The starting design is a nanobody (VHH) modelled against a cyclic-phosphate processing receiver domain-containing protein from Coprobacillaceae. All structures and binding effects described here are computed, not measured in a laboratory.

Target sequence: YYVCLGAAGGKEWKVNMKLFVDDVRDPVGEGFTVVRQYKQAVLLLDLLEFDFISLDYDIQDGYTGLDILKYMSDNNKYPKSQLNIHSTHSIGSVAMYKYAKEHFPHNIRITQNTIR

Starting nanobody: QVQLQESGGGLVQAGGSLRLSCAASGSTFSSVIMGWYRQAPGKEREFVAGITRSGKTKYADSVKGRFTISRDNAKNTVYLQMNSLKPEDTAVYYCAVHVFYELSSSSGSGEFHMYWGQGTQVTVSS

The predicted pose of the binder on its target:
């Protein structure tokens, strides 16, 4: 277990940083910023840029990944290259995929990879 | 563990100004995002302003143009300059910092946690 706050030793978060929003699980890959709550996710979306964003459907406090997608489109806060939906919630993940396909810029790749 | 010390609250007449400060201490790491929230009696705590290490800012619509957030990275301190204060700004103001804990299971990945200060009262009288 390590504690690290960006920029330590002169290193900074890369512009290709990855965002992973899930109330329970951790990502498999490297270089993720992990967030457990909706309000933290939207704050990061407002203040930081991400290359890749992976969203679950069920989020704490009655929010969902669909709420995050709506925030992203309403505020033009998109990943540079790819949005992934890693939820296994059948109805929720379909709603999220449909929403992103309808509202996101077409240059953004939208995937439903549950392995993350 | 991060410790937060707010200061600068008080009583001020409408139209006046206050400057809040919050110093973060107790760690060898820097906060990624620092910010201010507020809670009026009988209301939920709401976001006021946030700032990154590089100086990028976000404000709640209700305070845009009146409040300015800034930070001193060397002192790990965040400030909130509050101008043109209104009675509606009356609340307990909380400093918040977001810290990044590296996950042992994924190199270069980390979880953001938020820590709160104890709050400072701001009262704006008409």
């Amino acid at each position: 277990y390590y504690v690290c706050l960006g920029a330590a030793g002169g290193k900074e978060w890369k512009v290709n940083m990855k965002l992973f929003v899930d109330d329970v699980r951790d990502p498999v890959g490297e270089g993720f910023t992990v967030v457990r709550q909706y309000k933290q996710a939207v704050l990061l979306l407002d203040l930081l840029e991400f290359d890749f964003i992976s969203l679950d459907y069920d989020i704490q406090d009655g929010y969902t990944g669909l709420d995050i997608l709506k925030y992203m489109s309403d505020n033009n806060k998109y990943p540079k290259s790819q949005l992934n939906i890693h939820s296994t919630h059948s109805i929720g993940s379909v709603a999220m995929y449909k929403y992103a396909k309808e509202h996101f810029p077409h240059n953004i790749r939208i995937t439903q990879n549950t392995i993350r | 563990q991060v410790q937060l010390q707010e200061s600068g609250g008080g009583l001020v007449q409408a139209g006046g100004s206050l400057r809040l400060s919050c110093a973060a201490s107790g760690s060898t790491f820097s906060s990624v995002i620092m910010g201010w929230y507020r809670q009026a009696p009988g209301k939920e705590r709401e976001f006021v302003a946030g700032i990154t290490r590089s100086g990028k800012t976000k404000y709640a619509d209700s305070v845009k143009g009146r409040f300015t957030i800034s930070r001193d990275n060397a002192k790990n301190t965040v400030y909130l300059q509050m101008n043109s204060l209104k009675p509606e700004d009356t609340a307990v103001y909380y400093c918040a910092v977001h810290v990044f804990y590296e996950l042992s299971s994924s190199s270069g990945s980390g979880e953001f946690h938020m820590y709160w200060g104890q709050g400072t009262q701001v009262t704006v009288s008409s």

Numbering is sequential along each chain. The binder's CDR3 runs alongside a target strand, where G110 and F112 form backbone hydrogen bonds in the target's F32–V34 segment and E111 forms a salt bridge with target R36. Binder I33, F47, T52, K56 and H98 cover a helical patch at target L43 and L47, and binder K58 pairs with target D46. Binder F29 and V99–Y101 lie against the target's N-terminal region.

## Candidate 1

The substitution is F100L in CDR3, where phenylalanine touches target C4 and W13 and forms a backbone hydrogen bond with C4. The change is predicted to be beneficial, and this candidate becomes the reference, the design on which subsequent substitutions are made and judged.

The pose shifts, and L100 gives up the hydrogen bond but contacts target C4, W13 and V15. Binder L103 gains target P27, while binder Y101 leaves target V3. Leucine may fit this nonpolar surface more easily than a rigid ring.

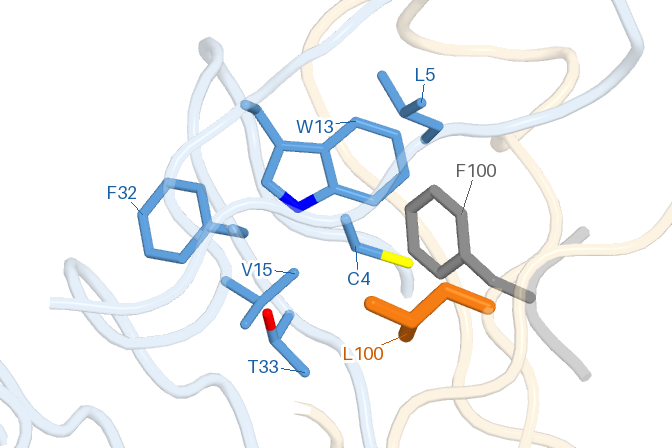
F100L is shown with the old side chain gray, the new one orange, and target residues including C4, W13 and V15 blue. These views use one predicted model apiece and draw its polar contacts as dashes; the text follows the consensus of the predictions, so the two can differ.

## Candidate 2

This candidate combines S30N, S31I, S109N and F112V. Both CDR1 serines make little or no contact; S109 hydrogen-bonds to the backbone of target G31 and F32, and F112 rests on target V35 and L44. The set is expected to help and is carried forward.

In a shifted pose, N30 meets target W13, and N109 extends its hydrogen bonding to target G29 while touching target P27 and E30. V112 keeps the backbone bond to target V34 but releases target L44, which binder I33 now contacts. Binder L103 moves onto target V34, and binder S107 bonds to target G31. The longer amide plausibly suits the loop's exposed backbone, although no substitution is tested alone.

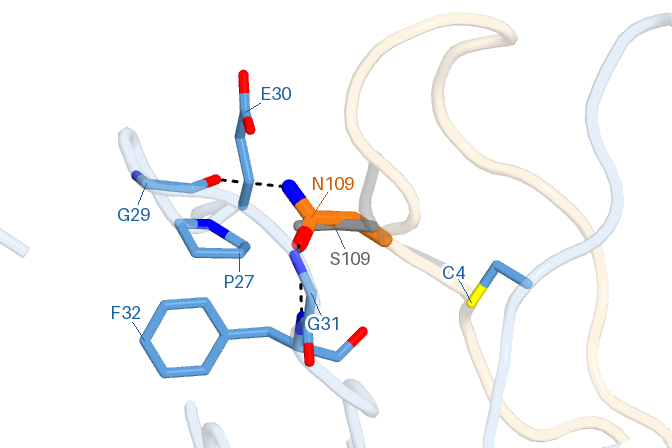
S109N is shown beside target P27 and G29–F32.

## Candidate 3

V112Y replaces a CDR3 valine that touches target V35 and bonds to the backbone of V34. It is expected to hurt and is not retained.

Tyrosine preserves those contacts and reaches target Q40 and L44, but binder I33 loses L44 and binder N109 loses target P27. An aromatic ring here, like the earlier phenylalanine, may compete with I33 for the helix.

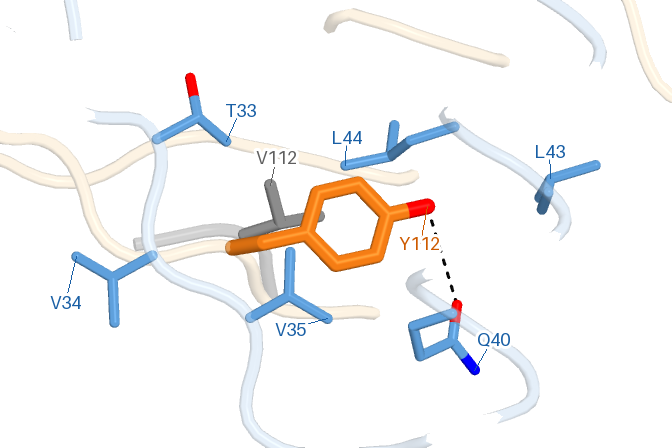
V112Y is shown with target V34, V35, Q40 and L44.

## Candidate 4

The substitutions are I33M, S107L, N109R and E111W. In the reference, I33 covers target L43, L44 and L47, S107 and N109 bond to the backbone around target G31, and E111 pairs with target R36. The combination is predicted to be strongly deleterious, so the reference stands.

No reliable binding pose emerges. Added bulk at closely fitted sites and removal of the acidic partner for R36 are possible causes.

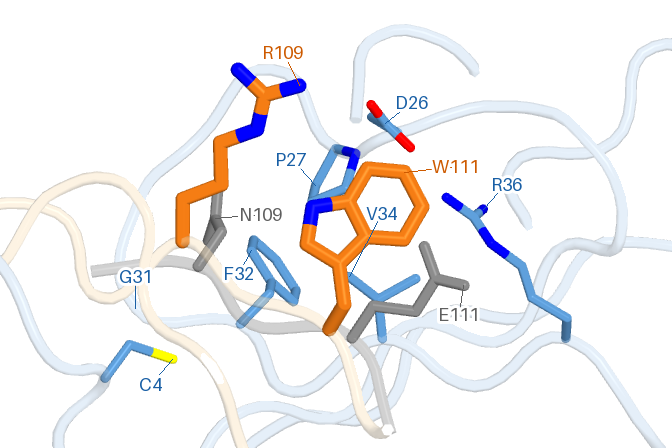
N109R and E111W are laid onto the reference pose near target P27, G31 and R36.

## Candidate 5

G110Y adds a side chain to the CDR3 glycine that pairs with the backbone of target F32 and V34. The effect is predicted to be neutral, and glycine stays.

The pairing survives, and Y110 contacts target W13 as binder L100 loses it. Nearby hydrogen bonds also rearrange, suggesting an exchange of contacts with little net gain.

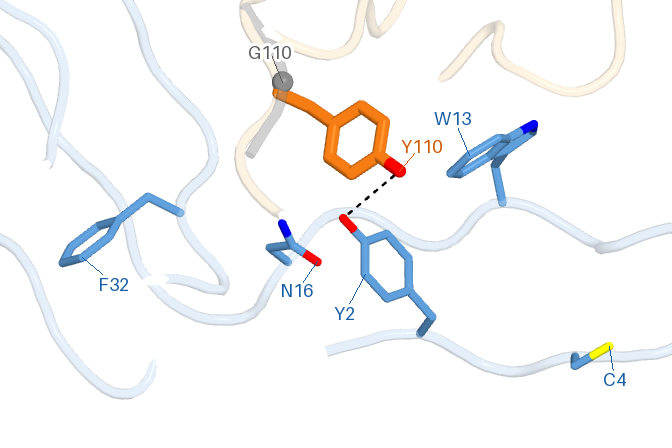
G110Y is shown with target C4, W13 and F32.

## Candidate 6

F29I, I31V, S54T and M114L are made together. F29 touches target L5 and M114 touches target Q40, while the other two lack persistent partners. The set is expected to make little difference and is not adopted.

I29 only grazes target C4, L114 only grazes Q40, and binder K58 gains target L43. These fairly conservative changes appear to affect the tolerant margins of the interface.

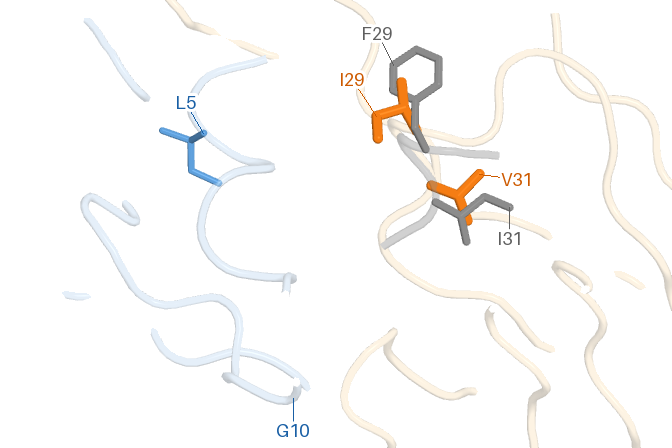
F29I and I31V are shown with target L5 and G10.

## Candidate 7

This candidate carries N30L, L100T, E102F and E111Q. N30 and L100 touch target W13, E102 has no regular partner, and E111 pairs with target R36. The changes are expected to hurt and are dropped.

L30 keeps W13 and F102 reaches target K11, but T100 loses W13. Q111 holds R36 through a hydrogen bond in place of the salt bridge. The missing charge pair or the shorter, more polar residue at position 100 may be responsible.

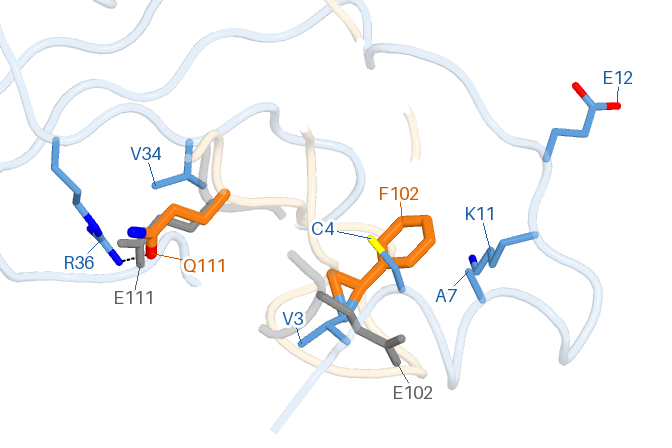
E102F and E111Q are shown with target K11, V34 and R36.

## Candidate 8

The substitutions are F29L, I33V, S105V and E111H. F29 contacts target L5, I33 the target's helical leucines and E111 target R36; S105 has no lasting contact. The set is predicted to be strongly deleterious and is discarded.

V33 no longer reaches target L44, and H111 rests against target V34 and R36 without a salt bridge. L29 disengages, and binder N30 loses target W13. Reduced helix coverage and the lost charge pair are plausible contributors.

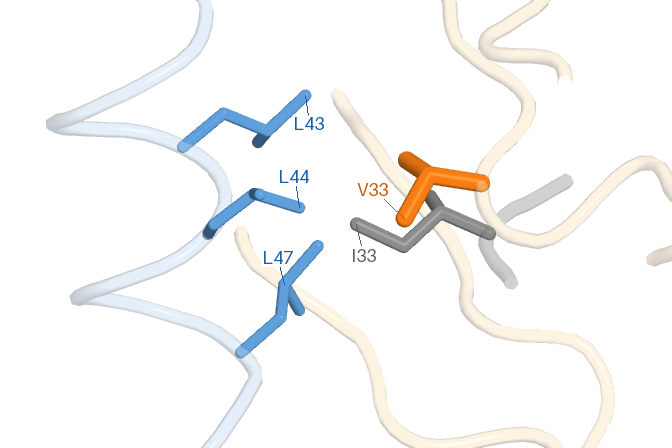
I33V is shown against target L43, L44 and L47.

## Candidate 9

G50F and S54P in CDR2 accompany S107A and G108P in CDR3. Of the old residues, only S107 is firmly engaged, through a backbone bond to target G31. The combination is expected to hurt, leaving the reference unchanged.

F50 gains target L43, and P108 takes over the G31 bond while touching target W13 and E30. Binder N30 loses W13. The contacts do not clearly explain the result, though proline may restrict the loops unfavorably.

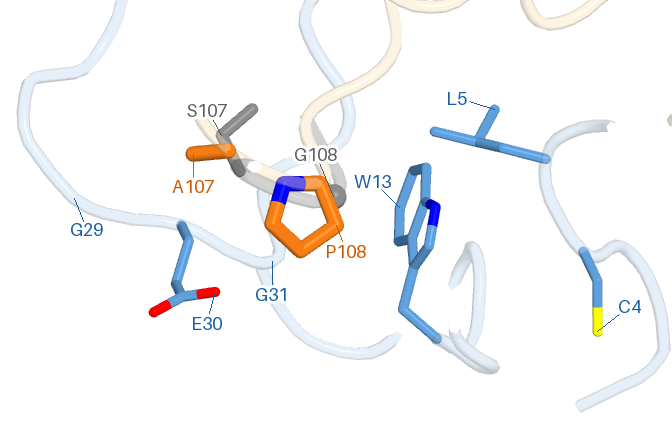
G108P and S107A are shown near target W13 and G29–G31.

## Candidate 10

This candidate combines F29L, I31P, K58R and L103I. F29 touches target L5, I31 has no stable partner, K58 pairs with target D46, and L103 rests on target V34. The set is predicted to be deleterious and is not kept.

The binder shifts, losing its CDR1 contacts with target L5 and W13. R58 retains the salt bridge but approaches the positive target K77, and I103 adds contact with target D26. Charge repulsion or a proline-altered CDR1 could contribute.

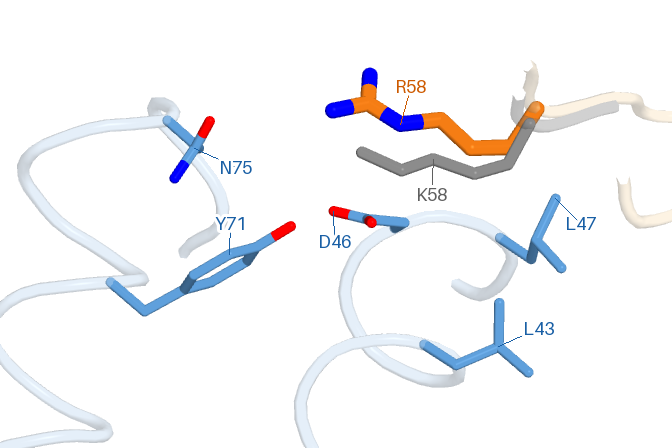
K58R is shown with target D46, L47 and Y71.

## Candidate 11

L103W enlarges the CDR3 leucine that lies against target V34. It is expected to hurt, and leucine remains.

Tryptophan finds no consistent contact. Its ring is probably too large for the space beside V34, so a nonpolar contact is lost without replacement.

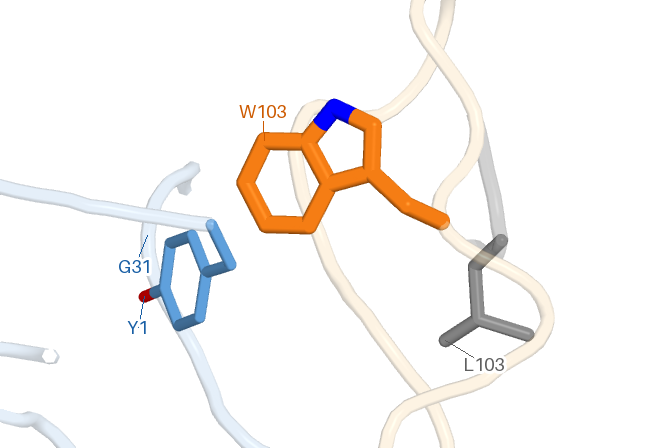
L103W is shown with target Y1 and G31, with the old binder laid onto the new pose.

## Candidate 12

N30H, I33F, K56R and L103I are introduced together. N30 touches target W13, I33 the target's helical leucines, K56 target L47 and L103 target V34. The changes are expected to hurt substantially and are set aside.

The pose moves: F33 retains only L47, H30 and R56 disengage, binder T52 leaves L47, and binder K58 loses its salt bridge to target D46. I103 still touches V34. A bulky ring at position 33 may push CDR2 off the helix, although its effect is not isolated.

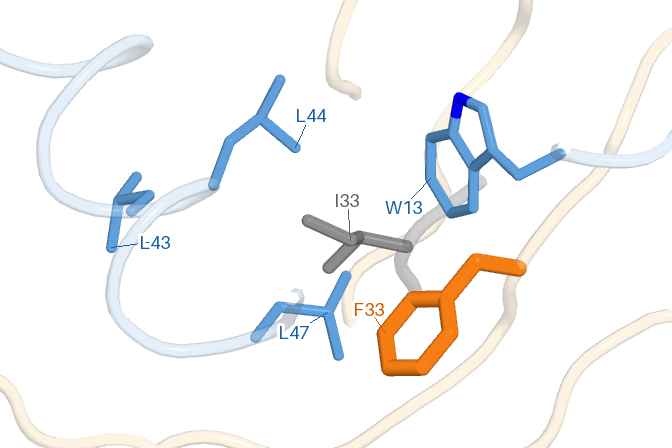
I33F is shown with target L43, L44 and L47.

## Candidate 13

The substitutions are F29Y, V32G, G50E and L103N. F29 and L103 contact target L5 and V34, respectively, while V32 skims target W13 and G50 skims target L47. The set is predicted to be strongly deleterious, and the reference holds.

The binder cannot be placed with confidence, so any explanation is tentative. A charge near L47 and a polar amide beside V34 would both be poor matches for nonpolar surfaces.

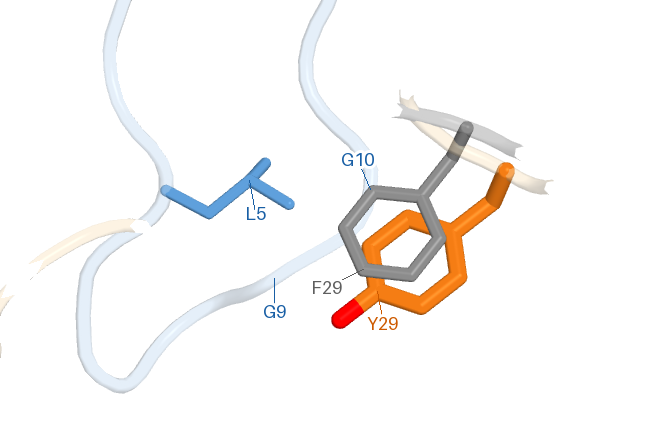
F29Y is laid onto the reference pose near target L5, G9 and G10.

## Candidate 14

This candidate carries F29D, V32I, S54E and V99K. F29 touches target L5, V32 brushes target W13, and S54 and V99 have no sustained contact in the reference. The combination is predicted to be beneficial and becomes the new reference.

Binder I32 and L100 now both contact target V3. E54 lies at the fringe of target W13 and K14, while D29 and K99 have no steady partners. Packing around V3 may account for the gain, perhaps aided by weak attraction between E54 and K14, but the contributions cannot be separated.

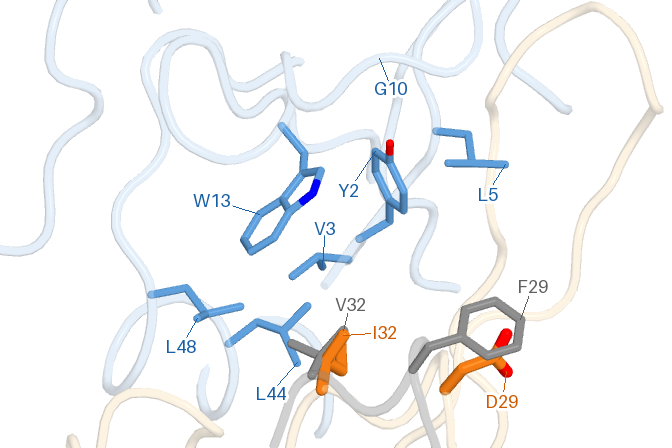
F29D and V32I are shown with target V3, L5 and W13.

## Candidate 15

R53K, K56T, L100F and S106L are made together. K56 touches target L47 near the like-charged target K77, L100 touches target V3, and the other two contribute little contact. The set is expected to hurt and is not adopted.

T56 keeps L47 and removes the like-charge pairing, but the pose shifts and F100 moves from V3 to target T33. This is consistent with the earlier preference for leucine at position 100, though the other substitutions may contribute.

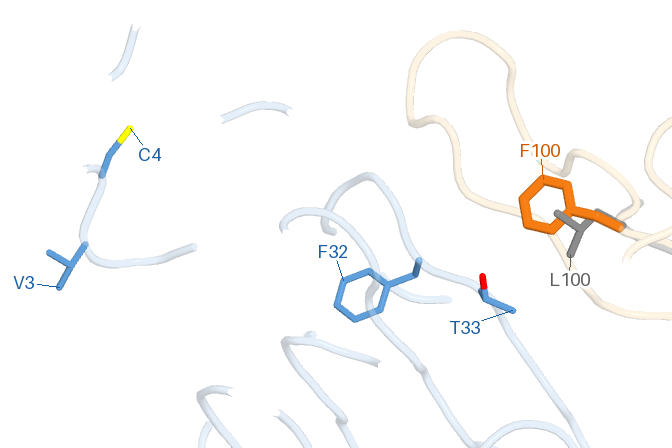
L100F is shown with target V3, C4, F32 and T33.

## Final design and target preferences

Candidate 14 is the best design overall, with a confidently modelled interface and a large predicted improvement over the start. It carries F29D, S30N, S31I, V32I, S54E, V99K, F100L, S109N and F112V.

Final sequence: QVQLQESGGGLVQAGGSLRLSCAASGSTDNIIIMGWYRQAPGKEREFVAGITREGKTKYADSVKGRFTISRDNAKNTVYLQMNSLKPEDTAVYYCAVHKLYELSSSSGNGEVHMYWGQGTQVTVSS

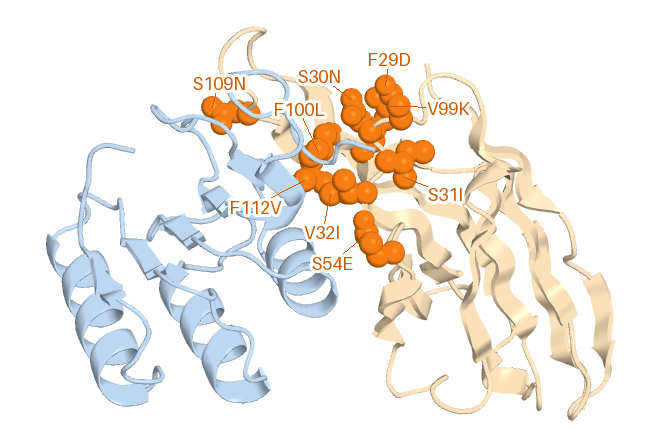
The final complex is shown with the target pale blue, the binder pale orange, and side chains that differ from the start as orange spheres.

The predictions favor a CDR3 that follows the target backbone from G29 to V34, hydrogen-bonding through binder S107, N109, G110 and V112. Around it, they favor medium-sized aliphatic side chains: binder I32 and L100 on target V3, binder L103 on target V34, and binder V112 on target V35. Binder I33 spans the target's L43, L44 and L47, supported by binder F47, T52, K56 and H98. Complementary charges flank this surface, with binder E111 facing target R36 and binder K58 facing target D46.

The clearest things to avoid are the aromatic residues tested singly at binder positions 100, 103 and 112. Evidence from combined substitutions, which is less certain, also argues against reshaping binder I33, removing the charge of E111 or placing prolines in the binding loops. Binder position 29 need not stay hydrophobic, and position 110 accepts tyrosine without predicted benefit. Overall, the predictions favor side chains that preserve the backbone pairing, helix coverage and salt bridges together over larger ones that simply touch more of the target.